Designing an antibody Fv against a Moraxella WG repeat-containing protein

The target is a WG repeat-containing protein from Moraxella, and the sequence used here may be one domain of it. Its binding site spans strands and loops, with aromatic side chains lying among charged ones.

Target sequence: MNHLPQGLRKLLLIALISAACFAQPTWANIWECHKPQVAGYTRVSCLSEGLAWVQKDGKWGYINKTGKVVIPLQYDDAYSFYEGLAVVKKDGKYGFINKTGKIIVPLQYDDVGAFYEGLAWVYKDGEEFYINKQGQRVD

Starting antibody Fv: VH: QVQLQQSGAELARPGASVKLSCKASGYVFVLYNISWVKQRTGQGLEWIGENIFLKEDAYHNEKFRGKATLTADKSSSTAYVQLSSLTSEDSAVYFCARGGGIISFEYWGQGTLVTVSA VL: DVLMTQTPLSLPVSLGDQASISCRSSQSLVRSSGITLLEWYLQKPGQSPKLLIYKASDRASGVPDRFSGSGSGTDFTLKISRVEAEDLGVYYCFQNRHYPYTFGGGTKLEIK

Folding the sequences together gives this model.
Amino acid sequence: MNHLPQGLRKLLLIALISAACFAQPTWANIWECHKPQVAGYTRVSCLSEGLAWVQKDGKWGYINKTGKVVIPLQYDDAYSFYEGLAVVKKDGKYGFINKTGKIIVPLQYDDVGAFYEGLAWVYKDGEEFYINKQGQRVD
Amino acid sequence: QVQLQQSGAELARPGASVKLSCKASGYVFVLYNISWVKQRTGQGLEWIGENIFLKEDAYHNEKFRGKATLTADKSSSTAYVQLSSLTSEDSAVYFCARGGGIISFEYWGQGTLVTVSA
Amino acid sequence: DVLMTQTPLSLPVSLGDQASISCRSSQSLVRSSGITLLEWYLQKPGQSPKLLIYKASDRASGVPDRFSGSGSGTDFTLKISRVEAEDLGVYYCFQNRHYPYTFGGGTKLEIK
């Protein structure tokens, strides 16, 4: 049974491109959440799977529920954790990290989607395809 | 099948508020963005903003500051736009569309007509 | 905001004609990766918009090859090689490179 037939484009993916925007003064939380109580950051996300992203001086990292930095502020953009992985961006390239900050999928993609059922959509060098959690192309 | 089902037409008086819904099915809701697009009768398309579920946040077009508020309910896979302090300028069809990534709006809701009349 | 200027506003055609629609943006729509974030939509009366072209030149799924998009930077063109009745409606260009995302004003393709 082919698990990649139609819908390759239909499994397209979070608008990670839009994440380069300025702080928005009329932000509205999509849902209620508890944020770590911390000072010194421009933005702090909700906790997701025990971590919250933080932004300061144009760099993103992650803190835990007590405000301790778990993943140092080093990325140009960062997303909340979903099923143990988070999308991060550095130097114009996207990749995936785990909750300890280990790079699971190297930052080499021009755009990515989140993993779903072990597959993530990626865009690299004018070509779109799926990868598994080892970063290997699947067709 | 990816499907975006929007709530029914609204008739409102000036100064009131309405909350429009967009129920998603056929995909994992939090993995995609939902945008809202306004179209006045006989006019073009205007982007209101988007829910960015994996950032747990929404971006609002400054033109709609104080007018439109984007929210969602994860448990029902439903996105909302609330329009406040309605005027005749808010009379329009409002579309939701699934976005994200390099391809923006491959799937659209059917639109919700809002009519504001004295 | 990025201004998207479409010309012409109205394009009368006979069936079988070639059609060409221009879209110009006030800022570059190219990312540092080289991706051009310009799309084309067709809206028929009483319907939701339908995606035709993304990345300036790539056809969306199910879109006939008589539709082609071209251009880069700030100057873009949608061409229809042989207009059919199902192609009539309003065409919009759209950019998702810069917040806020913006549409062009539209081009109405209609029968002479």

Binder residues carry the prefix H: for the heavy chain or L: for the light chain, and residues without a prefix belong to the target. Numbering is sequential along each chain and follows no antibody scheme. All structures and binding effects here are computed, and would need to be confirmed by experiment.

In the starting model, CDR-H2 makes the most varied contacts. H:Phe53 rests on Ile30 and Trp31, H:Leu54 hydrogen-bonds through its backbone to Ser80, and H:Lys55 and H:Asp57 form salt bridges with Asp77 and Arg43, respectively. CDR-H1 covers Tyr82 and Tyr116, CDR-H3 meets Asp111, Trp121 and Tyr123, and the light chain reaches Asp110 and Tyr123. Each trial makes one substitution in the reference, the best design so far, and is judged against it.

Trial 1 changes H:Leu31 to Pro in CDR-H1, and predicted binding stays about the same. Leucine lies against Tyr82 and Tyr116, whereas proline only grazes Ala114. The binder shifts, H:Phe53 leaves Trp31, and H:Lys19 finds Trp27. That gain may offset the losses, but the substitution is not kept.

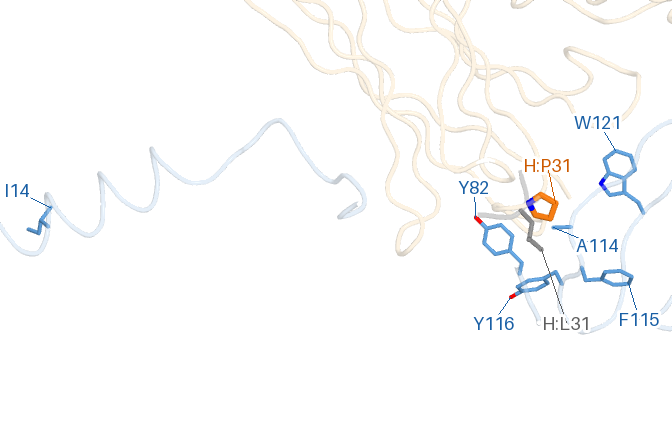
H:Leu31 to Pro, with the old side chain in gray, the new one in orange, and target residues including Tyr82, Ala114 and Tyr116 in blue. Each close-up shows one of several predicted models, with close polar atoms joined by dashes; the discussion ignores those that don't recur across predictions.

Trial 2, L:Arg31 to Lys in CDR-L1, is expected neither to help nor to hurt. Arginine hydrogen-bonds to the backbone of Asp110 but sits near the like charge of Lys89. In a shifted pose, lysine merely brushes Asp110 and Asp111. Losing a bond and easing a repulsion may roughly cancel, and arginine stays.

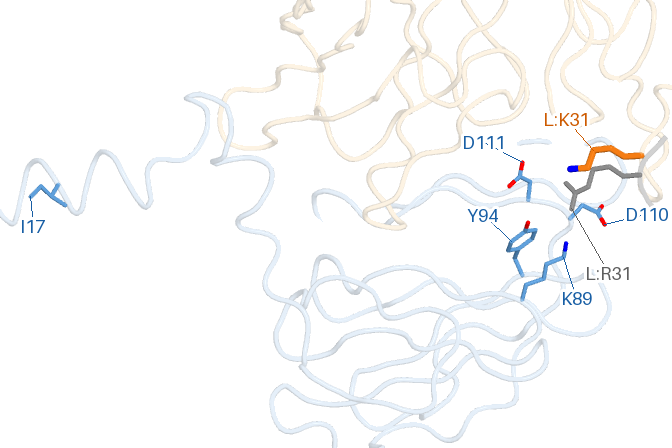
L:Arg31 to Lys, near Lys89, Asp110 and Asp111.

In trial 3, the framework substitution L:Tyr54 to Ser leaves predicted binding essentially unchanged. The pose moves, but neither residue has a steady contact with the target, which probably explains why the ring is dispensable. The reference stands.

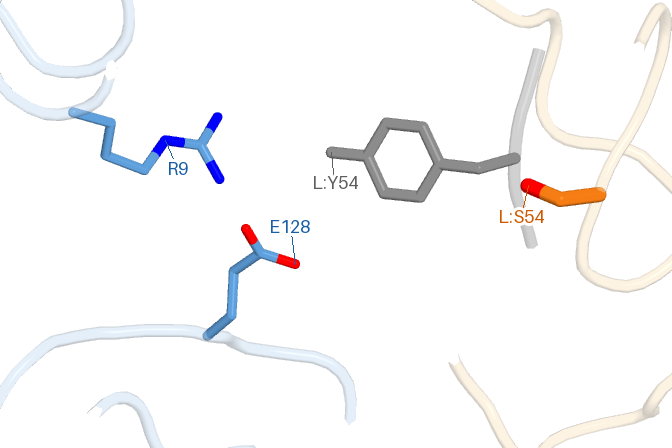
L:Tyr54 to Ser, with Arg9 and Glu128 of the target.

Trial 4 takes H:Asn33 to Gly in CDR-H1 and is predicted to weaken binding. Asparagine has no consistent target contact, yet the glycine variant cannot be placed reliably on the target. The contacts do not explain this, although glycine may loosen a loop that asparagine supports. Asparagine is retained.

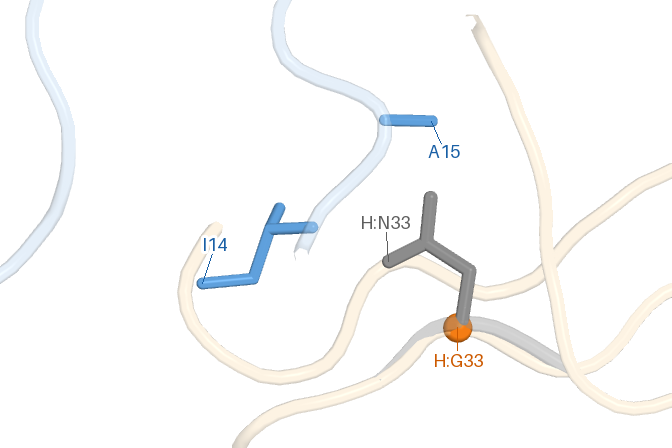
H:Asn33 to Gly, with the variant laid onto the earlier pose near Ile14 and Ala15.

For trial 5, L:Asn96 to Asp in CDR-L3, the prediction is little change in binding. Neither side chain engages the target. As the binder shifts, L:Ser33 meets Tyr123 and L:Lys55 forms a salt bridge with Glu128, while H:Ile102 loses Tyr123. A new salt bridge thus need not bring a net gain, and the substitution is set aside.

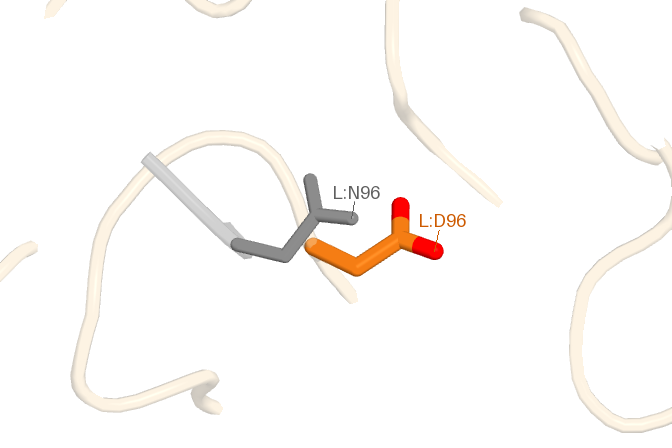
L:Asn96 to Asp, with no target residue close enough to be drawn.

Trial 6 changes H:Gly100 to Asp in CDR-H3, which is expected to hurt. The position makes no steady target contact before or after, but the pose changes, costing H:Leu54 a backbone hydrogen bond to Ser80 and H:Ile102 its packing against Tyr123. A charged side chain in place of glycine may distort the loop and disturb contacts farther away. Glycine stays.

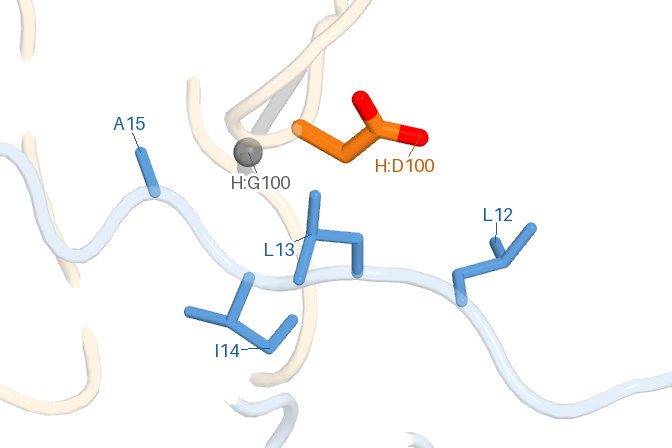
H:Gly100 to Asp, beside the target stretch from Leu12 to Ala15.

Trial 7, H:Ile52 to Gly in CDR-H2, is predicted to weaken binding. Isoleucine touches Ile30 and Tyr79 only lightly, but with glycine the model finds no dependable pose. Its branched, hydrophobic side chain may help shape the loop that carries so much of the interface. The reference is still the starting design.

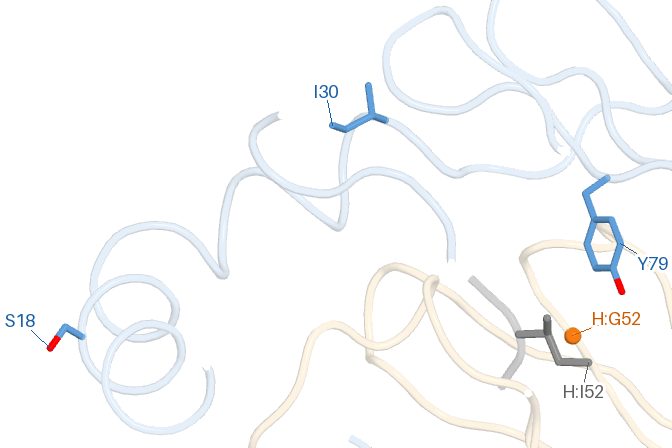
H:Ile52 to Gly, with Ser18, Ile30 and Tyr79.

Trial 8 takes H:Glu56 to His, also in CDR-H2, and is predicted to strengthen binding. Histidine keeps the packing that glutamate makes against Trp31 and Cys46 and adds a hydrogen bond to Tyr82, although H:Val30 loses that tyrosine as the pose shifts. A ring that can both pack and hydrogen-bond plausibly suits this aromatic patch better than a carboxylate, which is costly to withdraw from water. This variant becomes the reference.

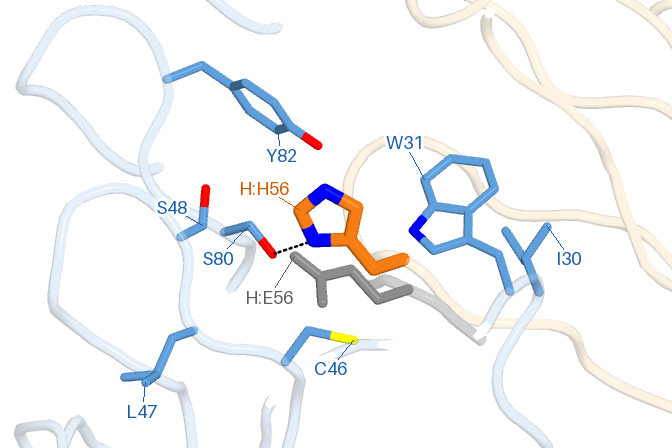
H:Glu56 to His, among Trp31, Cys46, Ser80 and Tyr82.

In trial 9, H:Leu54 to Pro in the same loop is expected to hurt. Leucine fits against Tyr82 and Ala114 while its backbone bonds to Ser80. Proline keeps the backbone-to-backbone bond but loses the other hydrogen bond to Ser80, and it leans on Tyr79 instead. The altered pose also separates H:Asp57 from Trp27 and H:Thr71 from Ile30. Proline's short, rigid ring probably cannot match leucine's reach, and leucine is kept.

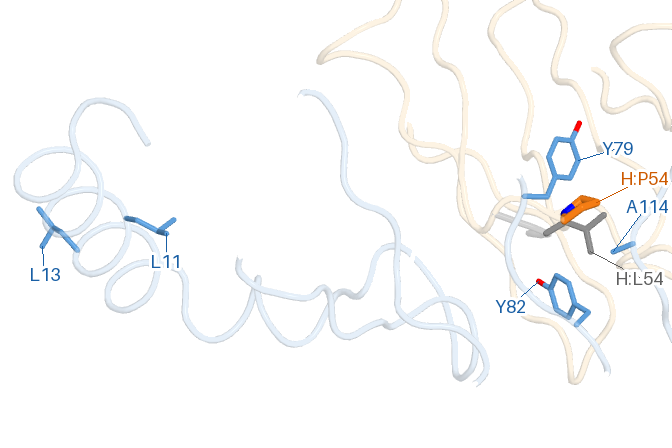
H:Leu54 to Pro, near Tyr79, Tyr82 and Ala114.

Trial 10 changes H:Tyr32 to Phe in CDR-H1, with no appreciable effect on predicted binding. The pose shifts, but neither ring holds a contact with the target, so the hydroxyl appears to matter little. The substitution is not carried forward.

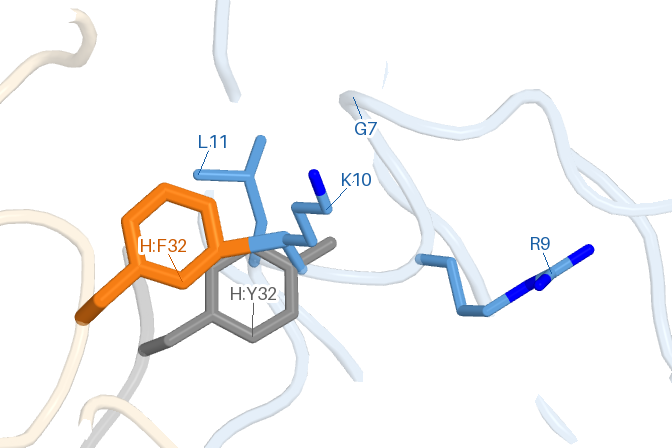
H:Tyr32 to Phe, with Gly7, Arg9, Lys10 and Leu11.

Trial 11, H:Ile52 to Ala, is predicted to weaken binding. In the current reference, isoleucine packs against Trp27, while alanine has no steady partner. The binder moves so that H:Ala58 and H:Tyr59 engage Arg43, but H:Leu54 loses a backbone hydrogen bond to Ser80, H:Asp57 leaves Trp27, and H:Thr71 leaves Ile30. As with glycine, removing bulk seems to unsettle CDR-H2. Isoleucine remains.

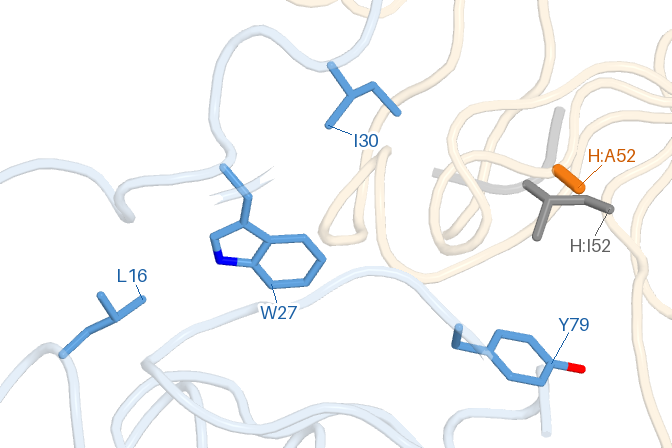
H:Ile52 to Ala, near Trp27, Ile30 and Tyr79.

In trial 12, H:Gly101 to His in CDR-H3 is expected to help. Glycine only skims Leu13, Ile14 and Asp111, whereas histidine lies against Trp121. With the accompanying shift, H:His56 gains a backbone-to-backbone hydrogen bond with Ile30 and H:Ile102 loses Tyr123. The likely benefit is a ring that covers part of the broad tryptophan surface. H:His101 joins H:His56 in the reference.

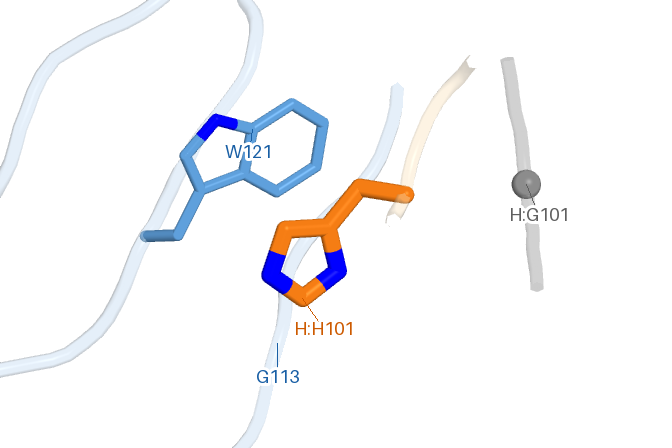
H:Gly101 to His near Gly113 and Trp121, with the old binder laid onto the new pose.

Trial 13 takes H:Phe53 to Leu in CDR-H2 and is predicted to weaken binding. Phenylalanine rests on Ile30 and Trp31, and leucine trades this for a backbone hydrogen bond to Tyr82. In the new pose, H:Asn51 loses Ile30, H:Ile52 loses Trp27, and H:Lys55 no longer bonds to the backbone of Ala78. The patch appears to prefer a large, flat ring to a smaller aliphatic group, and phenylalanine stays.

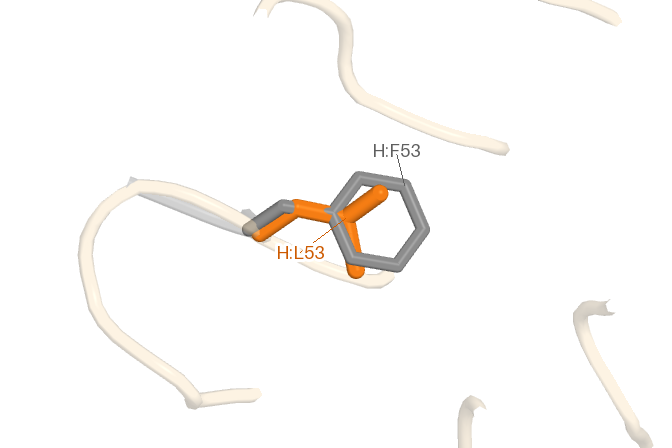
H:Phe53 to Leu, with the old binder laid onto the new pose and no target residue near enough to be drawn.

Trial 14 changes H:Ile52 to Arg, which is expected to hurt severely. Isoleucine sits against Trp27, while the arginine variant yields no trustworthy pose from which to read contacts. Together with glycine and alanine, this suggests that the position needs compact hydrophobic bulk, which a long, charged side chain cannot supply. The reference is unchanged.

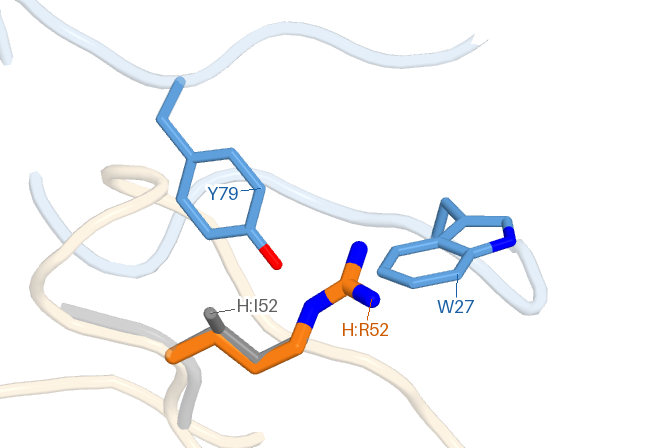
H:Ile52 to Arg near Trp27 and Tyr79, with the variant laid onto the earlier pose.

Trial 15, L:Ile35 to Leu in CDR-L1, is predicted to strengthen binding. Both isomers pack against Tyr123, but with leucine present H:Ile102 regains that tyrosine too. Meanwhile, H:Lys55 and H:His56 lose their hydrogen bonds to the backbones of Ala78 and Ile30, respectively. Moving the branch point may improve the fit around Tyr123, though these mixed changes do not settle the cause. Leucine is carried forward.

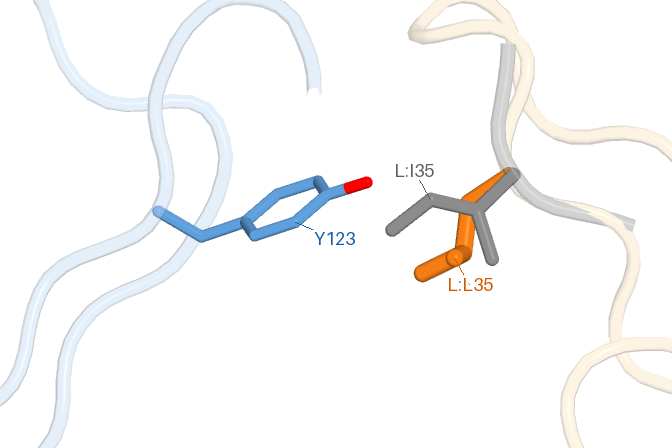
L:Ile35 to Leu, beside Tyr123.

In trial 16, H:His101 to Gly is expected to hurt. Histidine packs against Trp121, the restored glycine has no steady contact, and no other contact changes. This reversal supports the inference that the histidine side chain itself contributes, and it stays in the reference.

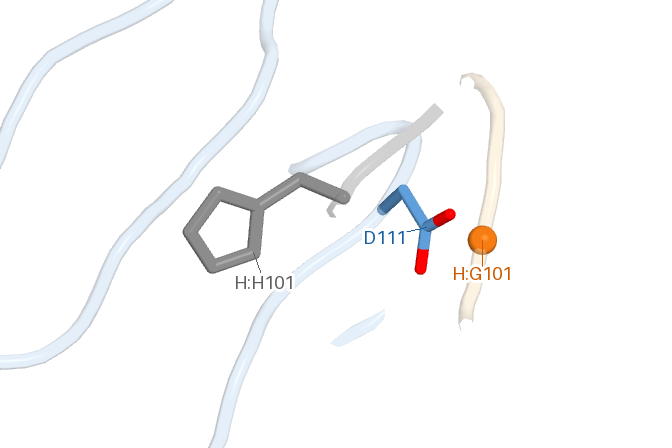
H:His101 to Gly near Asp111, with the old binder laid onto the new pose.

Trial 17 takes H:Ile102 to Met in CDR-H3 and is predicted to strengthen binding. Either side chain lies against Trp121 and Tyr123. Elsewhere, H:Leu31 gains packing with Tyr82 and L:Arg31 loses a salt bridge with Asp111. The unchanged local partners leave the cause uncertain, but flexible methionine, with its polarizable sulfur, may conform better to the aromatic rings. The substitution is kept.

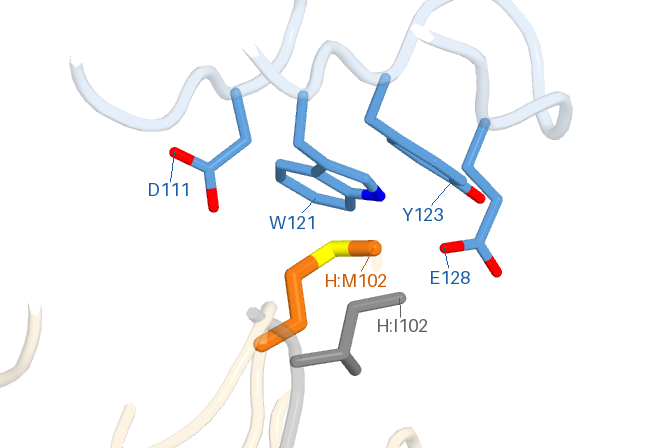
H:Ile102 to Met, with Asp111, Trp121, Tyr123 and Glu128.

The best design overall combines H:Glu56 to His, H:Gly101 to His, H:Ile102 to Met and L:Ile35 to Leu. It is predicted to bind far better than the starting design, and its interface is modelled with confidence.

Final design: VH: QVQLQQSGAELARPGASVKLSCKASGYVFVLYNISWVKQRTGQGLEWIGENIFLKHDAYHNEKFRGKATLTADKSSSTAYVQLSSLTSEDSAVYFCARGGHMISFEYWGQGTLVTVSA VL: DVLMTQTPLSLPVSLGDQASISCRSSQSLVRSSGLTLLEWYLQKPGQSPKLLIYKASDRASGVPDRFSGSGSGTDFTLKISRVEAEDLGVYYCFQNRHYPYTFGGGTKLEIK

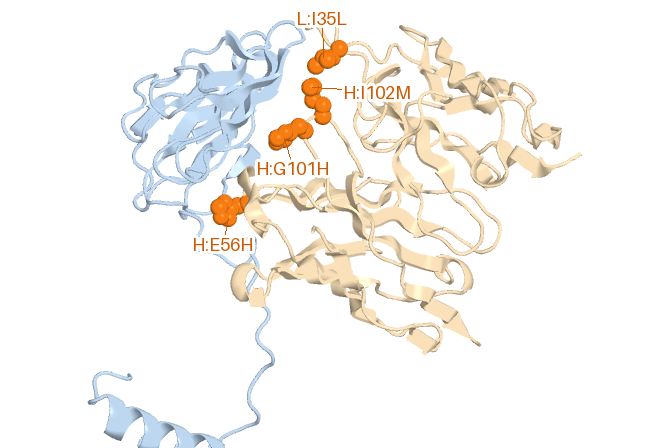
The whole final complex, with the target in pale blue, the binder in pale orange, and side chains that differ from the start as orange spheres.

Against this target, the predictions favor close packing on aromatic residues. Around Trp121 and Tyr123, they favor a ring that packs and hydrogen-bonds, H:His101, beside the hydrophobic H:Met102 and L:Leu35. In CDR-H2, they favor branched hydrophobic bulk at H:Ile52, an aromatic ring at H:Phe53 against Ile30, and H:Leu54 reaching Tyr79, Tyr82 and Ala114 with its backbone paired to Ser80. H:His56 is preferred to glutamate beside Cys46, and in the final model it hydrogen-bonds to Ser80. The salt bridges of H:Lys55 with Asp77 and H:Asp57 with Arg43 are also present there, though no trial tests them.

The predictions argue against shrinking or charging H:Ile52, replacing H:Phe53 with leucine or H:Leu54 with proline, and stripping the ring from H:His101. They also favor leaving H:Asn33 and H:Gly100 as they are, since both may support their loops without steadily touching the target.